# Reshaping a nanobody against a Corynebacterium ATP-binding protein

Our target was an ATP-binding protein from Corynebacterium.

Target sequence: MDIKIGLADTPRELVIKLPEGQEDFISTIEQAIDAGQATVKVVDDKERTYLIRTDRIAYVEQGSTTARSVGFMR

Starting nanobody, numbered sequentially along the chain: EVQLVESGGGVVQPGGSLRLSCAASGFTFSSKTMYWYRQAAGIERELIASISSYGRTFYVDSVKGRFTISRDNSENTMYLQMNSLRAEDTGLYYCATLLRYSGRLGLVWGQGTLVTVSS

Folding the sequences together gives this model.
């Protein structure tokens, strides 16, 4: 399960592969953004930790593996 | 129906000022972080400022100290005060918020208001 995060200071997407059981991590990010939390922590399936500034997030998409994303986003 | 309507754009000389407004409806404005983006010709939209539901602000370096974002939750309106305008500030200015639709938290945009800085 991938989560894609668009950041304001870069044209590239941050793509993070989430562990199994993380089916609605997008809600965690949304709540952090609107509550004004400074960062949100994302841990990938290889136990790498990302601290992402919430005021830099432009979009979040979860579960996308469409041909558009795969073909052109590597 | 969600609507974001920008206004206040125009033509201004370098060093001048403009105040942009964003009227919002169709969602709970007071609970959402709001954004200003701009788009110059030939490039992608870029975030320039944001303001959280609690009033915490962020600015990119190119506008910091010159632009001030604010909000009035009683009027469902966000503002951008732009001072000391430069030619590179020319562009279409959008207000936005992140709304959730079926597995995606994505930006919803207004139509934009045009700011032209030229002598």
């Amino acid at each position: 399960m991938d989560i894609k995060i668009g950041l304001a200071d870069t044209p590239r997407e941050l793509v993070i592969k989430l562990p199994e059981g993380q089916e609605d991590f997008i809600s965690t990010i949304e709540q952090a953004i609107d509550a004004g939390q400074a960062t949100v922590k994302v841990v990938d399936d290889k136990e790498r930790t990302y601290l992402i500034r919430t005021d830099r997030i432009a979009y979040v998409e979860q579960g996308s593996t469409t041909a558009r994303s795969v073909g052109f986003m590597r | 129906e969600v609507q974001l309507v920008e206004s206040g754009g125009g033509v201004v000389q370098p060093g001048g000022s403009l105040r942009l407004s964003c009227a919002a409806s169709g969602f709970t404005f007071s609970s959402k972080t709001m954004y200003w983006y701009r788009q110059a010709a030939g490039i992608e939209r870029e975030l320039i400022a944001s303001i959280s539901s609690y009033g915490r602000t962020f600015y990119v370096d190119s506008v910091k100290g010159r632009f001030t974002i604010s909000r009035d939750n009683s009027e469902n309106t966000m503002y951008l005060q732009m001072n000391s305008l430069r030619a590179e500030d020319t562009g279409l200015y959008y207000c936005a918020t992140l709304l959730r639709y079926s597995g995606r938290l994505g930006l919803v945009w207004g139509q934009g208001t045009l700011v032209t800085v030229s002598s």

Every structure and binding effect I describe was predicted by computation rather than measured.

## 1. K32Y, T33H, S50N and R100N

In the starting binder, K32 formed salt bridges with target E30 and D34, T33 touched target I33 and D34, and S50 had no steady partner. R100 paired with target D24, lay against I26 and hydrogen-bonded to S27.

The computed verdict on this candidate was strongly detrimental. No reliable pose emerged. I suspect the loss of positive charge facing an acidic surface, but cannot single out one substitution.

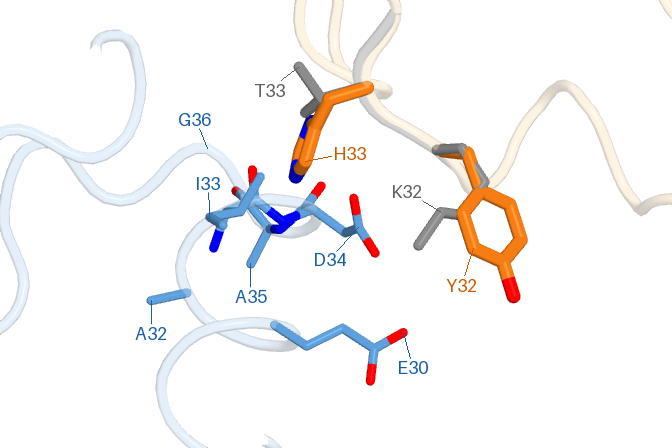
T33H and K32Y overlaid on the earlier pose near target E30, I33 and D34, with old side chains gray, new ones orange and target residues blue. These views use one predicted model apiece and draw its polar contacts as dashes; the description keeps to bonds found in a majority of the models.

## 2. R56G

Binder R56, in CDR2, hydrogen-bonded to the backbone of target G36 and rested against A38. Upon R56G, the complex was predicted to form about as readily, so the starting design remained the running best.

Glycine kept neither contact, which suggested that they added little overall.

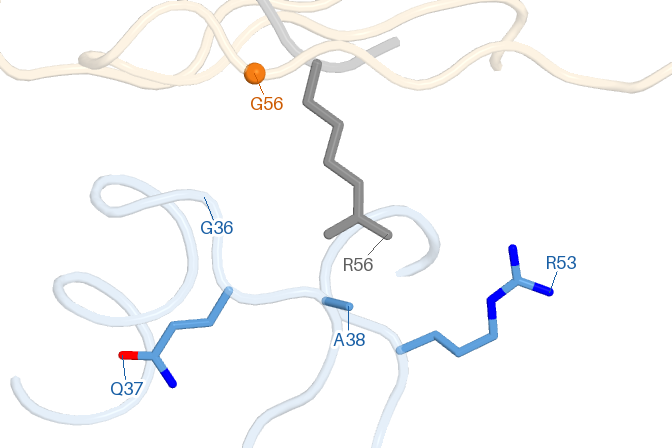
R56G near target G36, Q37 and A38.

## 3. S52R

Also in CDR2, binder S52 only grazed target G36. The S52R candidate was expected to bind less avidly than the running best.

It could not be placed with confidence. Perhaps a long, charged side chain was awkward to accommodate beside that target loop.

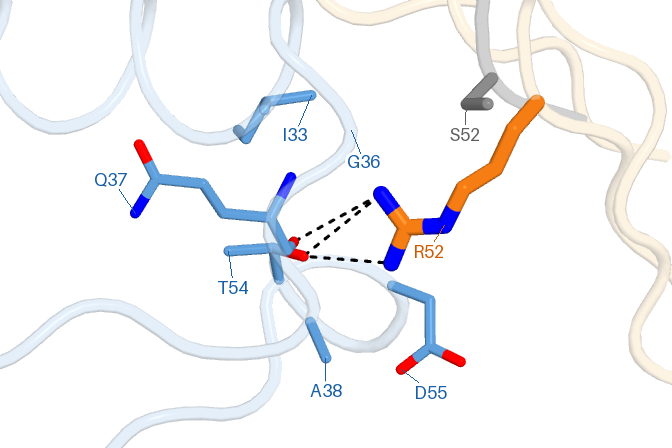
S52R near target G36, Q37 and D55.

## 4. S31R, T33A, F58S and R100S

Binder S31 brushed target D34, T33 hydrogen-bonded to target I33 and D34, and F58 leaned on target D55 and R56. R100 engaged target D24, I26 and S27. My read of the prediction was probably no real difference in affinity, and the substitutions were not kept.

The pose moved. R31 still brushed target D34, A33 kept its backbone bond to that residue, S58 lost contact, and S100 hydrogen-bonded to target E30. Binder E44 also approached the like-charged target D9. Gains and losses may have cancelled.

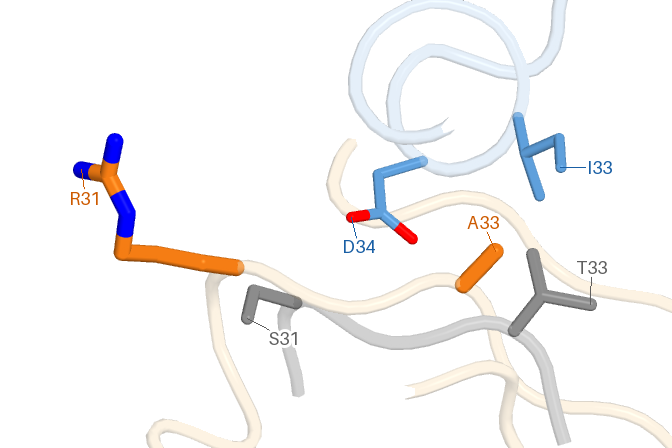
T33A and S31R beside target I33 and D34.

## 5. R100Y

Here CDR3's R100, the partner of target D24, I26 and S27, changed alone. The prediction judged this substitution highly detrimental.

No convincing arrangement appeared. Tyrosine cannot form the salt bridge, and its rigid ring may have suited this spot less than flexible arginine or small serine.

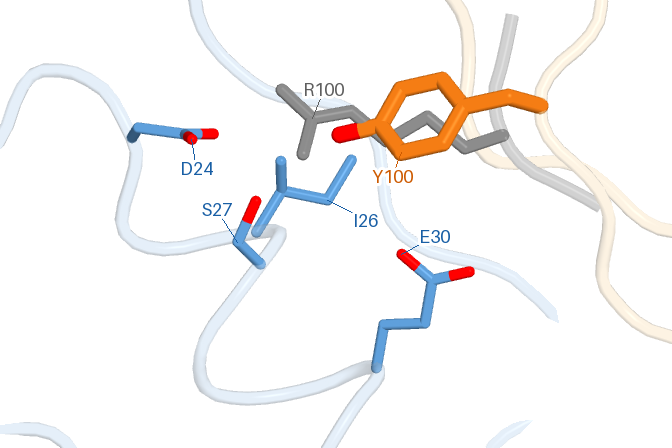
R100Y overlaid on the earlier pose near target D24, I26 and S27.

## 6. K32N

Binder K32, in CDR1, paired with E30 and D34 on the target's helix. With K32N, the modelled complex formed far less readily.

There was no dependable pose to inspect. Short, neutral asparagine probably lacked both the reach and the charge to engage acids a helical turn apart.

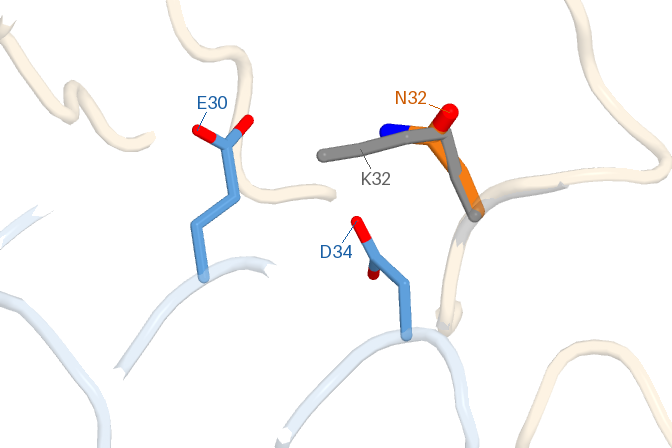
K32N overlaid on the earlier pose beside target E30 and D34.

## 7. Y101S

Binder Y101 sat in CDR3 without any lasting target contact. The Y101S candidate was expected to bind far more avidly, and it became the running best.

Serine had no steady partner either, although binder Y37 now touched target A8. The contacts did not explain so large a gain. Possibly the smaller residue helped CDR3 adopt its bound shape.

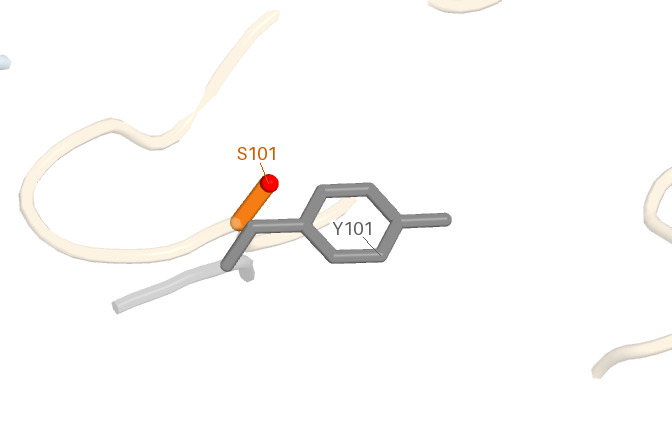
Y101S, with no target residue close enough to draw.

## 8. S53V, Y54S, R56Y and R104S

With Y101S carried forward, binder S53 hydrogen-bonded to target D34, Y54 touched target A35, and R56 met target G36 and A38. R104 lay against target Y59 and formed a salt bridge with E61.

I read this prediction as probably a large loss in affinity. No trustworthy pose remained, and with CDR2 and CDR3 disturbed together, the cause stayed open.

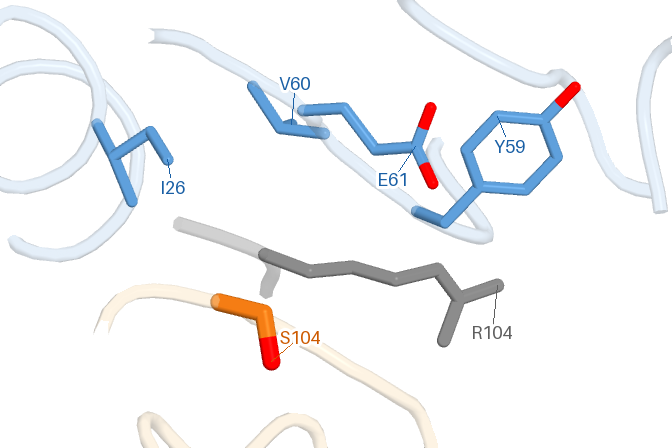
R104S overlaid on the earlier pose near target Y59 and E61.

## 9. R56Y, F58K, L105M and L107W

Binder R56 contacted target G36 and A38, while F58 met target D55. In CDR3, L105 nestled against target E30 and V60, sharing a backbone hydrogen bond with the latter, and L107 touched target A58.

The computed verdict was severely detrimental, with no clear binding mode. Replacing the leucines with longer or bulkier residues may have crowded the target's strand, though the CDR2 substitutions could also have been responsible.

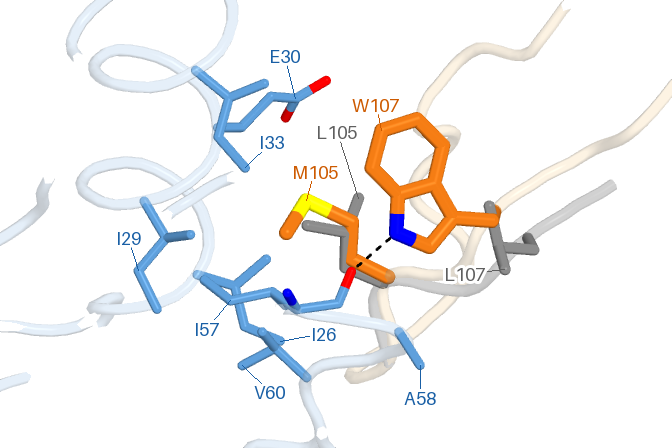
L105M and L107W near target I26, A58 and V60.

## 10. S53D, R56K, R100Y and G106N

Binder S53, R56 and R100 held their polar contacts with target D34, G36 and D24, respectively, and G106 skimmed target A58 and Y59. After these substitutions, the complex was predicted to form much less readily.

Its geometry was unresolved. R100Y had already done harm alone, and D53 may have added repulsion near target D34.

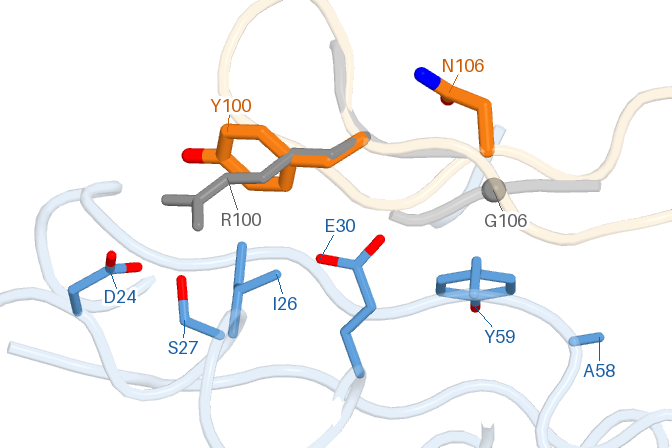
R100Y and G106N overlaid on the earlier pose near target D24, S27, A58 and Y59.

## 11. R100N

Binder R100 still reached target D24, I26 and S27. The R100N candidate was expected to bind less avidly than the running best.

Asparagine made only glancing contact with target I26, S27 and E30, and binder R56 left target A38. The missing salt bridge to target D24 offered a plausible explanation.

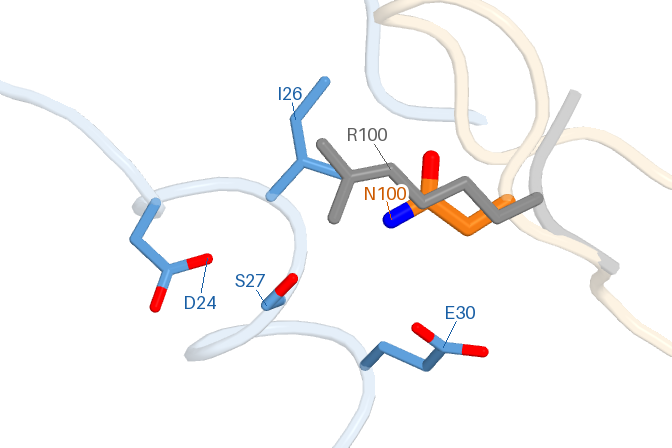
R100N near target D24, I26, S27 and E30.

## 12. R104I

Binder R104 lay along target Y59 and E61, pairing with the latter's charge. My reading of the model was probably a steep loss in affinity.

Isoleucine touched only target E61, the binder shifted, and its R56 lost target G36 and A38. Beyond removing the charge, this branched side chain gave up packing against target Y59, which may have helped hold the pose.

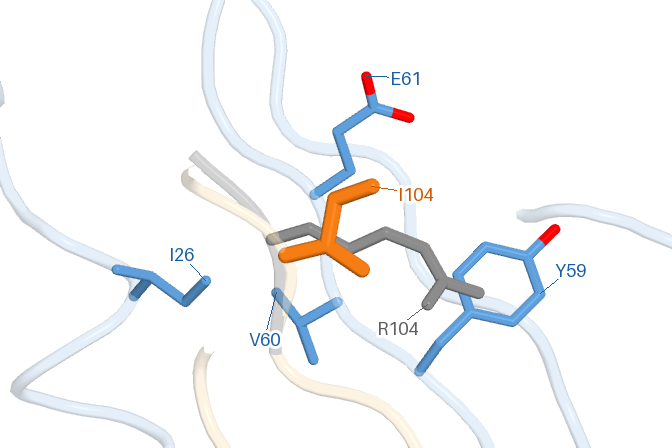
R104I beside target Y59, V60 and E61.

## 13. S53N, Y54G, L98F and R104Y

Binder S53 hydrogen-bonded to target D34, Y54 touched target A35, L98 sat against target I33 and A58, and R104 met target Y59 and E61. The computed verdict was beneficial, and all four substitutions joined Y101S in the running best.

N53 kept the hydrogen bonds and added packing against target D34, while G54 had no steady contact. F98 retained leucine's partners, and Y104 kept target Y59 without the salt bridge. Elsewhere, binder T33 engaged target D34 more fully and L105 reached target I26, although binder Y37 and R56 lost their packing.

A closer fit along the helix may have outweighed the losses, but no single substitution could take the credit.

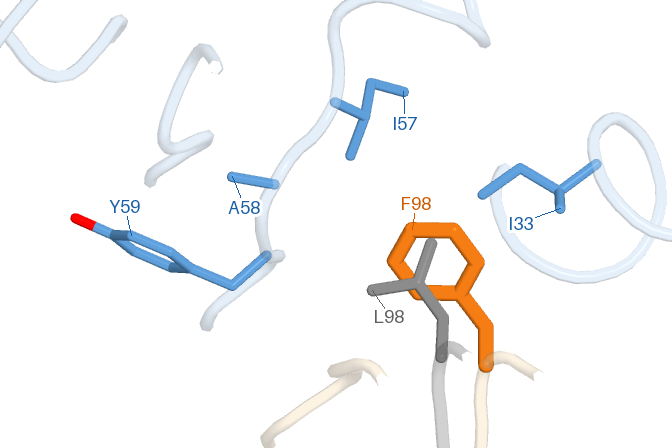
L98F near target I33, I57, A58 and Y59.

## 14. Y35M

Binder Y35, in CDR1, scarcely reached target I33. Upon Y35M, the modelled complex formed about as readily, and tyrosine stayed.

Methionine found no steady partner, while binder F98 gained target I57. Position 35 seemed peripheral.

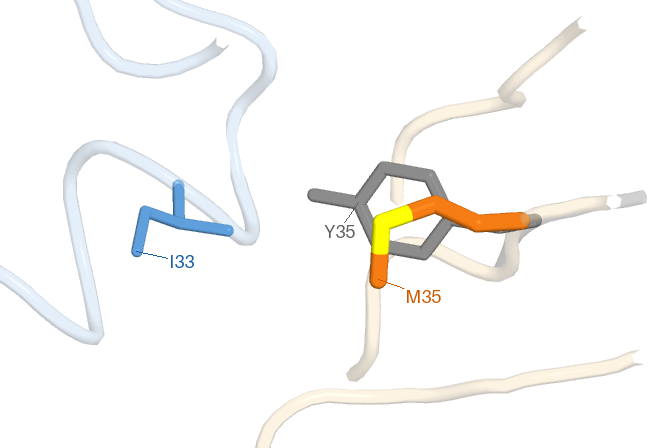
Y35M near target I33.

## 15. F98W

Binder F98 rested on the hydrophobic target residues I33 and A58. The F98W candidate was predicted to bind less avidly than the running best.

Tryptophan kept those partners and added target I57 and Y59, so contacts alone did not explain the loss. Its larger ring may have strained a site that accepted leucine and phenylalanine.

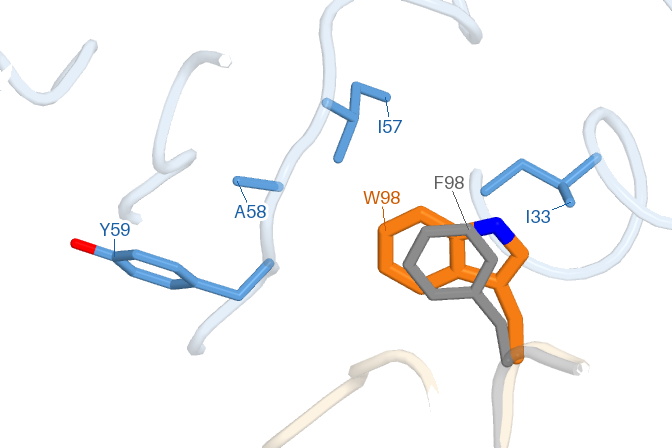
F98W among target I33, I57, A58 and Y59.

## 16. N53Y, R100K, Y104M and L105M

Binder N53 hydrogen-bonded to target D34, R100 paired with target D24, Y104 leaned on target Y59, and L105 sat among target I26, E30 and V60. I took the prediction to mean probably a large drop in affinity.

In the altered pose, Y53 kept the backbone bond but lost the side-chain one. K100 retained target I26 and S27 without the salt bridge, M104 traded target Y59 for E61, and M105 preserved leucine's contacts. Several losses may have added up.

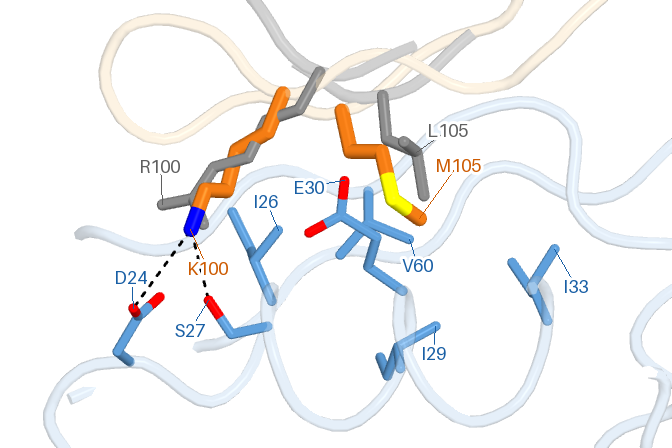
L105M and R100K near target D24, I26, E30 and V60.

## 17. S52R, R100L, G103H and Y104F

Binder S52 skimmed target D34 through G36, R100 paired with target D24, G103 shared a backbone hydrogen bond with target Q62, and Y104 touched target Y59. This candidate was computed to be strongly detrimental.

R52 met target G36, H103 kept the backbone bond, F104 touched target Y59 and E61, and L105 gained target I29. However, L100 lacked arginine's polar contacts, and N53 lost its packing and backbone-to-backbone bond with target D34. The added packing apparently could not compensate.

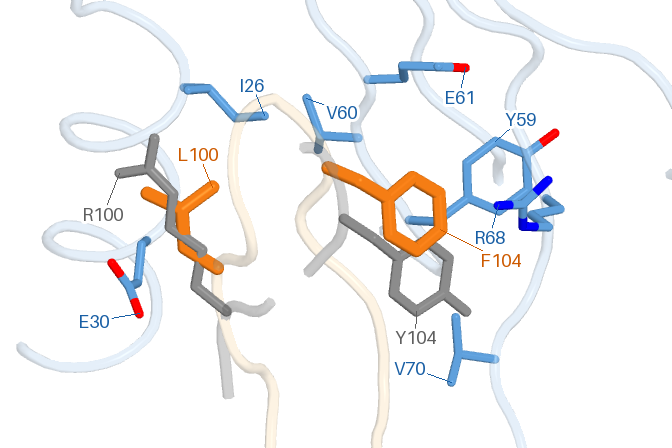
Y104F and R100L near target I26, Y59 and E61.

## 18. T33R, S52N, R100H and L105N

Binder T33 hydrogen-bonded to target I33 and D34, with S52 lightly touching nearby. R100 engaged target D24, I26 and S27, and L105 fitted against target I26, E30 and V60. With these substitutions, the complex was predicted to form far less readily.

No credible pose resulted. Bulk at binder position 33, lost charge at 100 and polarity at 105 were all possible causes.

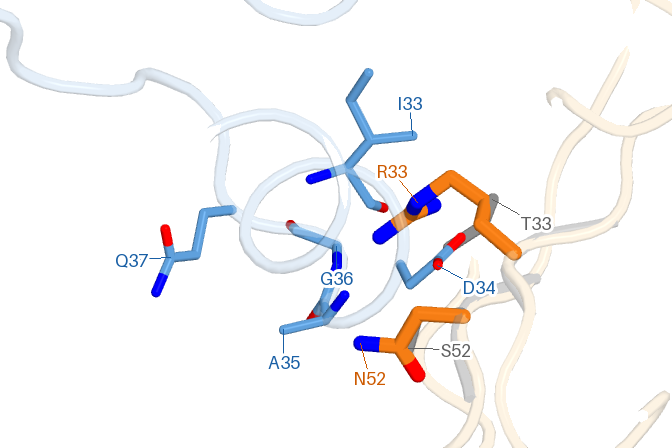
T33R and S52N overlaid on the earlier pose near target I33, D34 and G36.

## What the predictions favored

Candidate 13 was the overall best, carrying S53N, Y54G, L98F, Y101S and R104Y. Its predicted binding was far better than the starting design's, with moderate confidence in the modelled interface.

Final sequence: EVQLVESGGGVVQPGGSLRLSCAASGFTFSSKTMYWYRQAAGIERELIASISNGGRTFYVDSVKGRFTISRDNSENTMYLQMNSLRAEDTGLYYCATFLRSSGYLGLVWGQGTLVTVSS

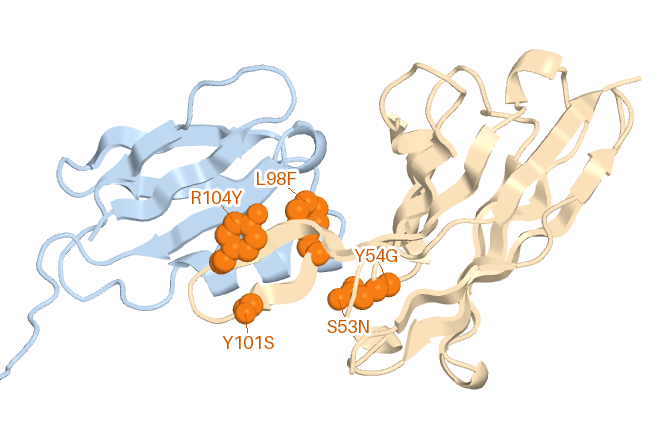
The whole final complex, with the target pale blue, the binder pale orange and side chains that differ from the start as orange spheres.

So what did this target want? Around its acidic helix, the predictions favored long, positive binder side chains: K32 for target E30 and D34, and R100 for target D24. Small polar residues, T33 and N53, bonded to the backbone at the helix's end.

Between helix and strand, they favored moderate hydrophobic bulk, with binder F98 against target I33 and A58, and L105 against target I26 and V60. The backbones of binder G103 and L105 paired with the strand. Position 104 accepted arginine or, alongside other substitutions, tyrosine, both resting on target Y59. Just off the interface, serine was much preferred to tyrosine at binder position 101.

The substitutions to avoid, each predicted to weaken binding on its own, were asparagine at binder position 32, arginine at 52, tryptophan at 98, tyrosine or asparagine at 100, and isoleucine at 104.